# Side-chain replacements in a minibinder for FP21

The target is cytosolic glycoprotein FP21.

Target sequence: MSTIKLESADEKVFEVERDIACMAVTIKNMLEDIGETDTAIPLPNVTSNILEKVLEYCKHHKEHPTPQQDEKKDEKRLDDIPPWDREFCKVDQPTLFELILAANYLDIKPLLDVTCKTVANMIRGKTPEEIRKIFNIKNDFTPEEEEQIRKENEWCEDKGN

Starting binder sequence: MSEEDRMAILLVQLLIVIGKVTLDRLAKMKGADPELVRSIKRRIDNTEKYYKRFEKANLTAKERKRQLGAMGMLLIEAGAEIVYELSRLLRLN

Here is the predicted structure of the unmutated complex.
């Protein structure tokens, strides 16, 4: 049984079981590249409080494996989140957003899926204007400017530049 | 670069991630309209390309704010459409 060291963005060091840490594909790949080391692996995009939450998630799911989601089963519901995961995601909005970014950076697909489901549930049934309020975004564009922005986006792929 | 700009950058990054994940879920649902899924995917992918050019560009503060606003607008519209269609397929609308 081996442990590895992870260093958060705020320079805190976590000693973690290797198999728990390797649930993050990004960490697994780093370890395959560098081999055995006593040196902490830096995670410059993840603060210590977020890394704690990530490791809590990984430890729980190592100890309580869920059925394989990549098998050809029908997706149930947008709001079909396992009970433990639902409780885990009951965090304030800044923490939820940081968890999403950390899960994406660390490539922890189950965590990314459940946190993104949580956000999708927050915006369900809301207009774009209501969603802007949730994310604290101003829309300073006139309708004519909005249409021009949409047209430019639609053409970007076709030009290949 | 201002704190306001930094927060807007993080928000655009967040919205791209959320858009991709929720679109992938929509694409896997029975009854999903494949033309709608392709249209939304193109809009998110184009916005991500726009974001990558934005990262490399040497922009004035005014230009930065405008481009971040445009990317946010596009991603919010795409996200709303994804979740609206997901809700329709789940018979919640």
């Amino acid at each position: 049984m081996s442990t590895i060291k992870l260093e958060s963005a705020d320079e805190k060091v976590f000693e973690v079981e290797r198999d728990i840490a390797c649930m993050a594909v990004t960490i697994k790949n780093m370890l395959e590249d560098i081999g055995e080391t006593d040196t902490a692996i830096p995670l410059p995009n993840v603060t210590s409080n977020i890394l704690e939450k990530v490791l809590e998630y990984c430890k729980h799911h190592k100890e309580h494996p869920t059925p394989q989601q990549d098998e050809k089963k029908d997706e149930k519901r947008l709001d079909d989140i396992p009970p433990w995961d639902r409780e885990f995601c009951k965090v304030d909005q800044p923490t939820l957003f940081e968890l999403i970014l950390a899960a994406n950076y660390l490539d922890i697909k189950p965590l990314l899926d459940v946190t993104c489901k949580t956000v999708a549930n927050m915006i369900r049934g809301k207009t774009p204007e209501e969603i802007r309020k949730i994310f604290n975004i101003k829309n300073d564009f006139t309708p004519e400017e909005e249409e021009q922005i949409r047209k430019e986006n639609e053409w970007c792929e076709d030009k290949g530049n | 670069m201002s704190e306001e700009d930094r927060m807007a950058i993080l928000l655009v990054q967040l919205l791209i991630v959320i858009g991709k994940v929720t679109l992938d879920r929509l694409a896997k649902m029975k009854g999903a309209d494949p033309e709608l899924v392709r249209s939304i995917k193109r809009r998110i992918d184009n916005t991500e390309k726009y974001y990558k050019r934005f990262e490399k560009a040497n922009l004035t503060a005014k230009e930065r704010k405008r481009q971040l606003g445009a990317m946010g607008m596009l991603l919010i519209e795409a996200g709303a459409e994804i979740v609206y269609e997901l809700s329709r397929l789940l018979r919640l609308n």

Every structure and effect described here comes from a computed prediction of the interface, not from measurement.

## Where binder helices 2 and 3 meet the target

What is your verdict on A80E/V83I: a help, a hindrance, or neither for binding? A hindrance, by prediction. On binder helix 3, Glu80 rests against target Pro128 as alanine did, but binder Ile76 loses its contact with that proline. Binder Val83 touches target Ala120, Ile123 and Arg124, whereas Ile83 keeps only Ile123. The larger side chains may fit this surface less well, though neither can be blamed alone. The starting sequence remains the working design.

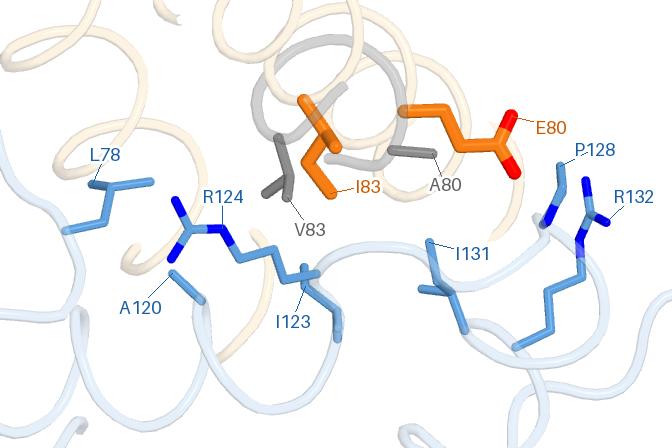
A80E/V83I near target Ala120, Ile123, Arg124 and Pro128, with old side chains in gray, new ones in orange and target residues in blue. Dashes in these pictures mark polar contacts in a single prediction; some don't hold up in repeat predictions, and the text doesn't count them.

Does N46M impair binding to the target? Yes, predicted binding is greatly impaired. Asn46, on binder helix 2, hydrogen-bonds to the backbone of target Asn153 and lies against Cys156. Methionine lacks the amide for that bond and only grazes Asn153 and Glu154. Binder Thr47 also loses its hydrogen bond to Asn153, and binder Met73 parts from target Glu146 and Ile149. Asn46 stays, apparently steadying the whole neighbourhood.

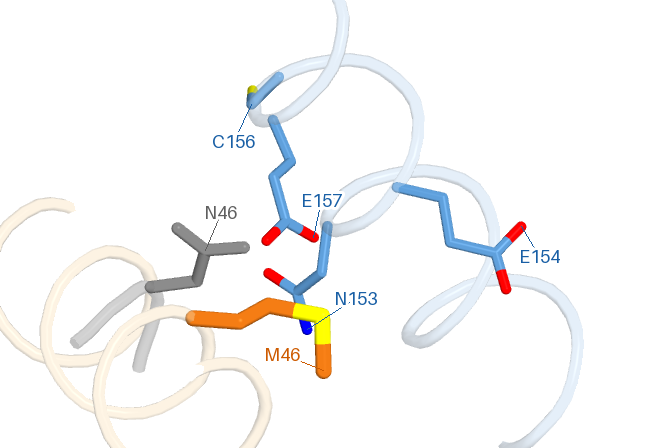
N46M beside target Asn153, Glu154, Cys156 and Glu157.

Is binding diminished in the E77R variant? Yes, it is predicted to fall sharply. Glu77, on binder helix 3, forms a salt bridge with target Arg150 while sitting near the like charge of target Glu146. Arginine would bring a positive charge up to Arg150, a plausible cause of the loss. The variant cannot be placed reliably on the target, however, so its contacts are unknown. Glu77 is retained.

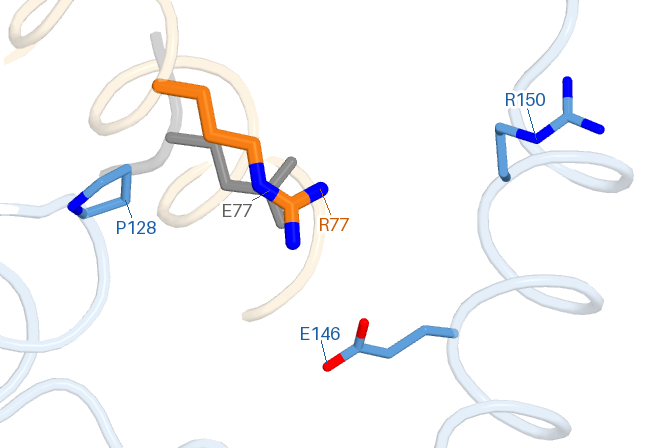
E77R with target Pro128, Glu146 and Arg150.

## The target patches around Phe135, Asn153 and Asn104

Can you tell whether L11T/L86I compromises binding? It doesn't; it strengthens predicted binding. On binder helix 1, Thr11 keeps leucine's contacts with target Phe135 and Ile137, and binder Leu14 and Ile18 now reach Phe135 too. On helix 3, Leu86 touches target Leu78, but Ile86 has no consistent partner in this variant. A shorter residue at 11 may let helix 1 settle closer, although the two effects cannot be separated. Both replacements enter the working design.

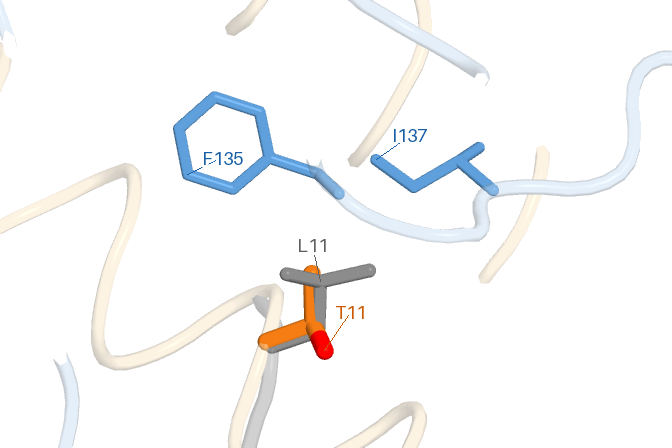
L11T next to target Phe135 and Ile137.

Is the A70V variant predicted to bind more strongly? No, it appears to bind more weakly. Alanine and valine at this helix 3 position both touch target Ile149. With valine, however, binder Leu74 loses Ile149, and binder Asn46 and Thr47 lose their hydrogen bonds to target Asn153. The added methyl groups may prop the surfaces apart, and Ala70 stays.

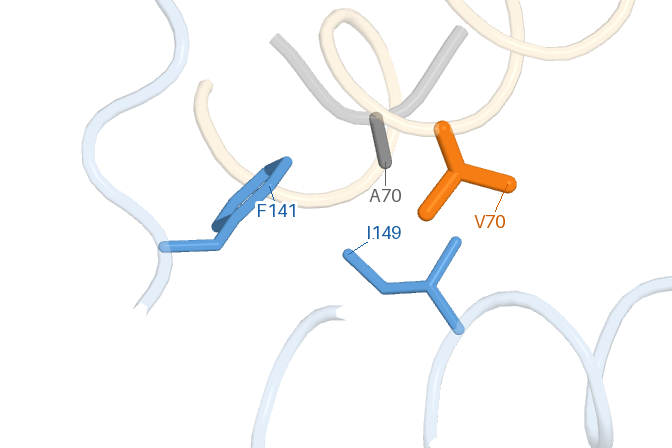
A70V with target Phe141 and Ile149.

Would you call N46F a help, a hindrance, or neither? A large hindrance to predicted binding. In the working design, binder Asn46 bonds to the backbone of target Asn153 and touches Cys156 and Glu157; phenylalanine keeps only Cys156. Binder Thr47, Arg66 and Met73 also lose their respective contacts with target Asn153, Phe141 and Glu146. As with methionine, nonpolar bulk seems a poor substitute for a small hydrogen-bonding amide, so Asn46 is kept.

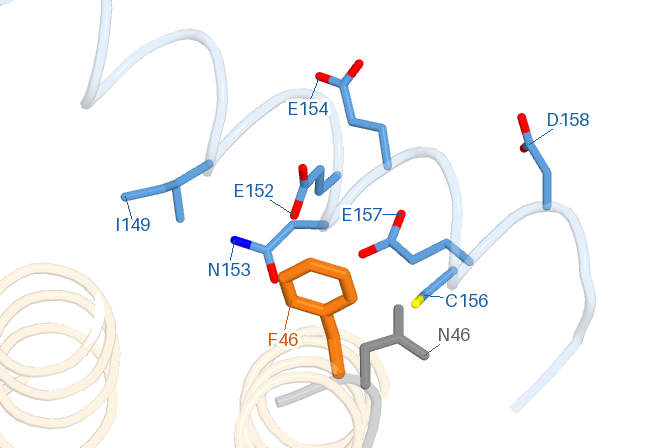
N46F among target Ile149, Asn153, Cys156 and Glu157.

Does V17H impair binding? Yes, severely, according to the prediction. Val17, on binder helix 1, nestles against target Ile100 and Asn104. No dependable arrangement of the complex emerges with histidine, so there are no new contacts to compare. Its larger, more polar ring may not fit the space that valine occupies. The working design is unchanged.

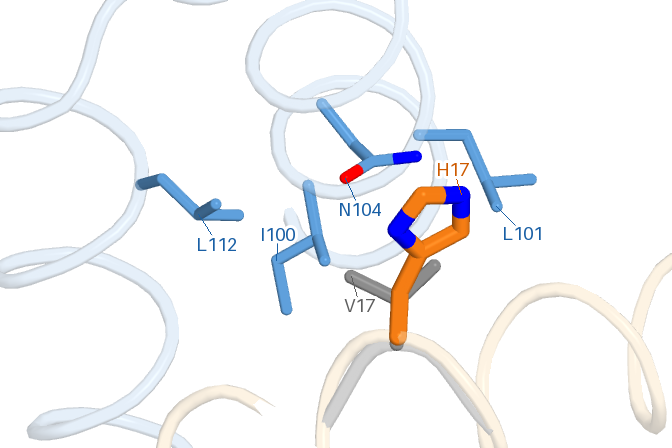
V17H, with the variant laid onto the earlier design's pose, near target Ile100, Leu101, Asn104 and Leu112.

## Binder helix 3 around target Arg150

Is binding diminished in the L74F/V83I variant? Yes, modelled binding is much diminished. Binder Leu74 lies against target Ile149, Arg150 and Asn153, and Phe74 gives up Ile149. Ile83 this time keeps all of valine's partners. Binder Arg66 gains a salt bridge to target Glu152 but leaves Phe141, and the hydrogen bonds from binder Asn46 and Thr47 to Asn153 disappear. The aromatic ring may crowd this patch, but V83I is never tried alone and could contribute. Neither is carried forward.

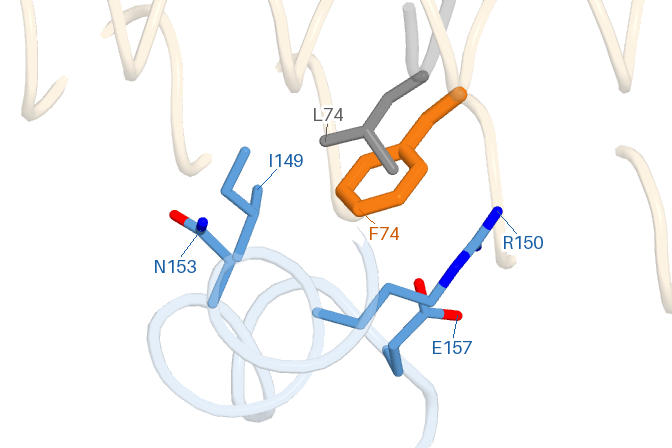
L74F beside target Ile149, Arg150, Asn153 and Glu157.

Would you say K28E/E77F compromises binding? Yes, predicted binding is heavily compromised. On binder helix 1, Lys28 sits near the like charge of target Lys73, while Glu28 makes no lasting contact. Binder Phe77 trades the salt bridge with target Arg150 for packing against Pro128, Ile149 and Asn153. The binder shifts: its Met73 gains target Arg132 and Phe141, its Arg25 stops packing against target Lys117, and its Asn46 and Thr47 lose their bonds to Asn153. Taken with E77R, this suggests that position 77 needs its negative charge, though K28E may share the blame. Both are set aside.

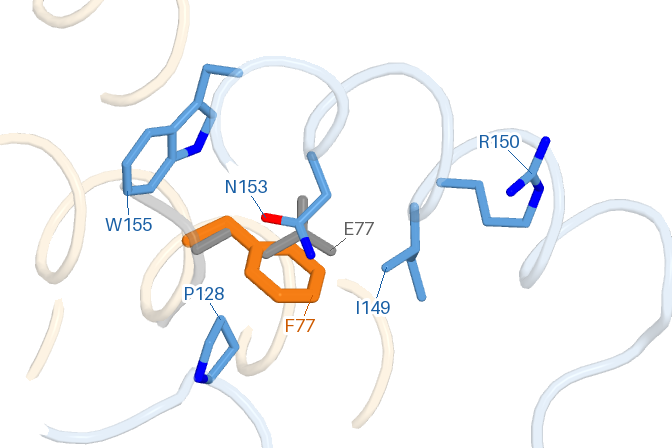
E77F among target Pro128, Ile149, Arg150, Asn153 and Trp155.

## The nonpolar face of binder helix 1

Is the V17L variant predicted to bind more strongly? No, it appears to bind far more weakly. Binder Leu17 touches target Ile100 and Asn104 just as valine does, so the contacts do not explain the drop. Leucine and histidine differ in polarity but are both larger than valine, which points to a limit on size or shape. Val17 remains.

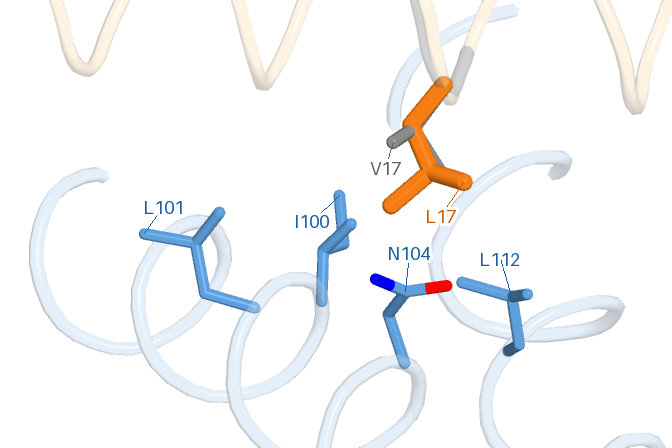
V17L with target Ile100, Leu101, Asn104 and Leu112.

How would you judge L14V: a help, a hindrance, or neither? A help to predicted binding. Binder Val14 keeps leucine's contacts with target Phe97, Ile100 and Leu101, though it and binder Ile18 no longer reach Phe135. In exchange, binder Leu10 gains target Glu98 and Leu101, and binder Thr11 gains Phe97. Farther away, binder Glu77 is no longer close to the like charge of target Glu146. The shorter side chain may let its neighbours approach the target helix bearing Phe97. L14V joins the working design.

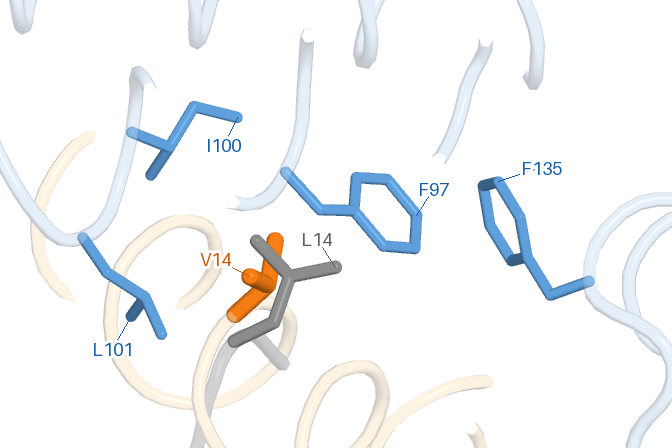
L14V against target Phe97, Ile100, Leu101 and Phe135.

Does I18V impair binding? No, it improves computed binding. Binder Ile18 touches target Ile100, Cys116 and Val119; valine, shorter by one carbon, keeps Cys116 and Val119. No new contact accounts for the gain, but trimming the side chain may ease crowding while preserving its branched, nonpolar character. I18V is carried forward.

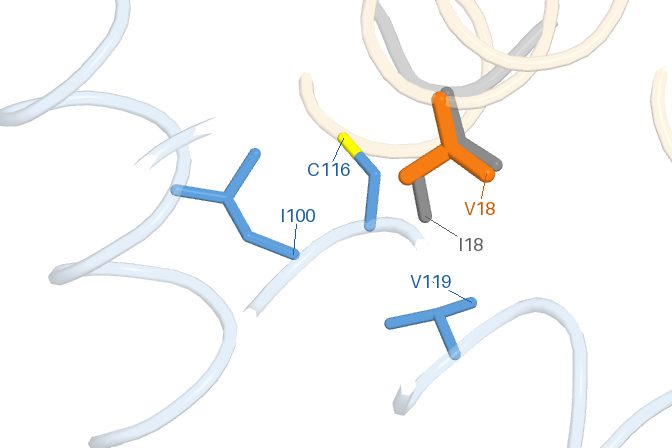
I18V near target Ile100, Cys116 and Val119.

## Charged side chains along the interface

Is binding diminished in the R66H variant? No, predicted binding is about the same. Arg66, on binder helix 3, leans on target Phe141 and forms a salt bridge with Glu145. Histidine keeps the Phe141 contact without the bridge, suggesting that this charge pair contributes little. With no clear gain, the working design keeps Arg66.

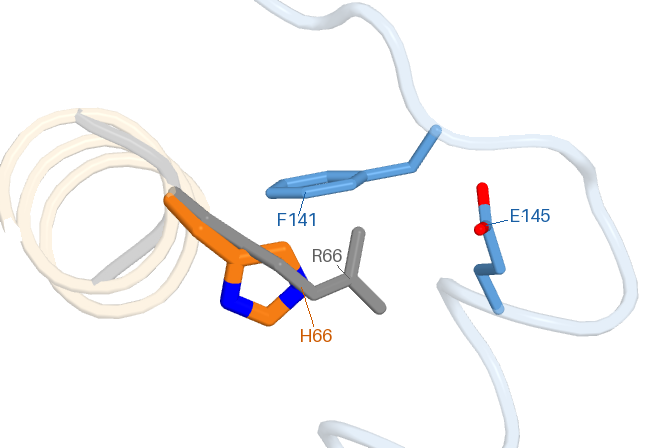
R66H beside target Phe141 and Glu145.

Can you tell whether R25Y compromises binding? It doesn't; modelled binding is essentially unchanged. Arg25, on binder helix 1, lies against target Lys117 despite their shared positive charge. Tyrosine instead rests on target Lys76 and hydrogen-bonds to its backbone. The exchange looks chemically attractive, but the new contacts may only make up for the lost packing. Arg25 stays.

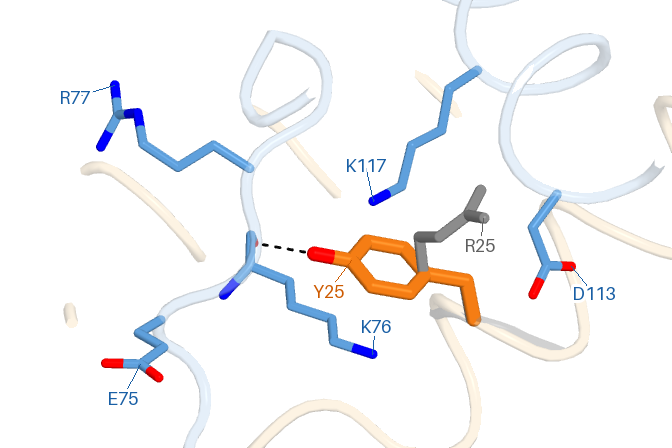
R25Y with target Glu75, Lys76, Arg77, Asp113 and Lys117.

Is the E4R/G79N variant predicted to bind more strongly? No, it appears comparable. Glu4, early in binder helix 1, forms a salt bridge with target Lys138, and Arg4 puts a like charge there instead. On helix 3, glycine and asparagine at 79 both merely brush target Ile123. Lys138 lies in a loop that may accommodate either charge, although opposing effects of the two replacements cannot be excluded. Neither is adopted.

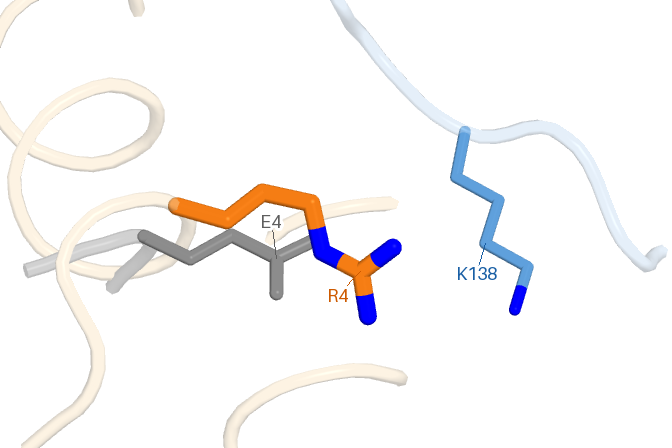
E4R next to target Lys138.

## The interface as a whole

The best design overall carries L11T/L14V/I18V/L86I. It is predicted to bind far better than the starting binder, and its interface is modelled with confidence.

Final binder sequence: MSEEDRMAILTVQVLIVVGKVTLDRLAKMKGADPELVRSIKRRIDNTEKYYKRFEKANLTAKERKRQLGAMGMLLIEAGAEIVYEISRLLRLN

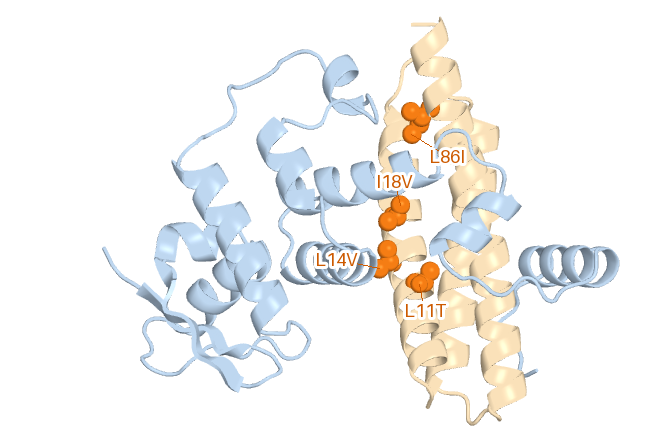
The whole final complex, with the target in pale blue, the binder in pale orange and side chains that differ from the start as orange spheres.

On binder helix 1, the predictions favor compact, branched side chains: Val14 against target Phe97, Ile100 and Leu101, Val17 against Ile100 and Asn104, and Val18 against Cys116 and Val119. Binder Thr11, beside target Phe97, Phe135 and Ile137, is supported only as a pair with binder Ile86, which touches target Leu78 in the final complex.

On helices 2 and 3, they favor specific polar partners: binder Asn46 and Thr47 hydrogen-bonded to target Asn153, and binder Glu77 paired with target Arg150. Nearby, they prefer a small Ala70 on the binder against target Ile149. Binder Leu74, Ala80 and Val83 also seem worth keeping, though that evidence comes from paired replacements. Binder positions 4, 25, 66 and 79 look more tolerant, so salt bridges do not all appear equally valuable.

The predictions argue against enlarging binder positions 17 or 70, placing nonpolar bulk at 46, or giving up the acid at 77. Judge each replacement by its neighbours as well, because a side chain can keep its own contact while the hydrogen bonds around it are lost.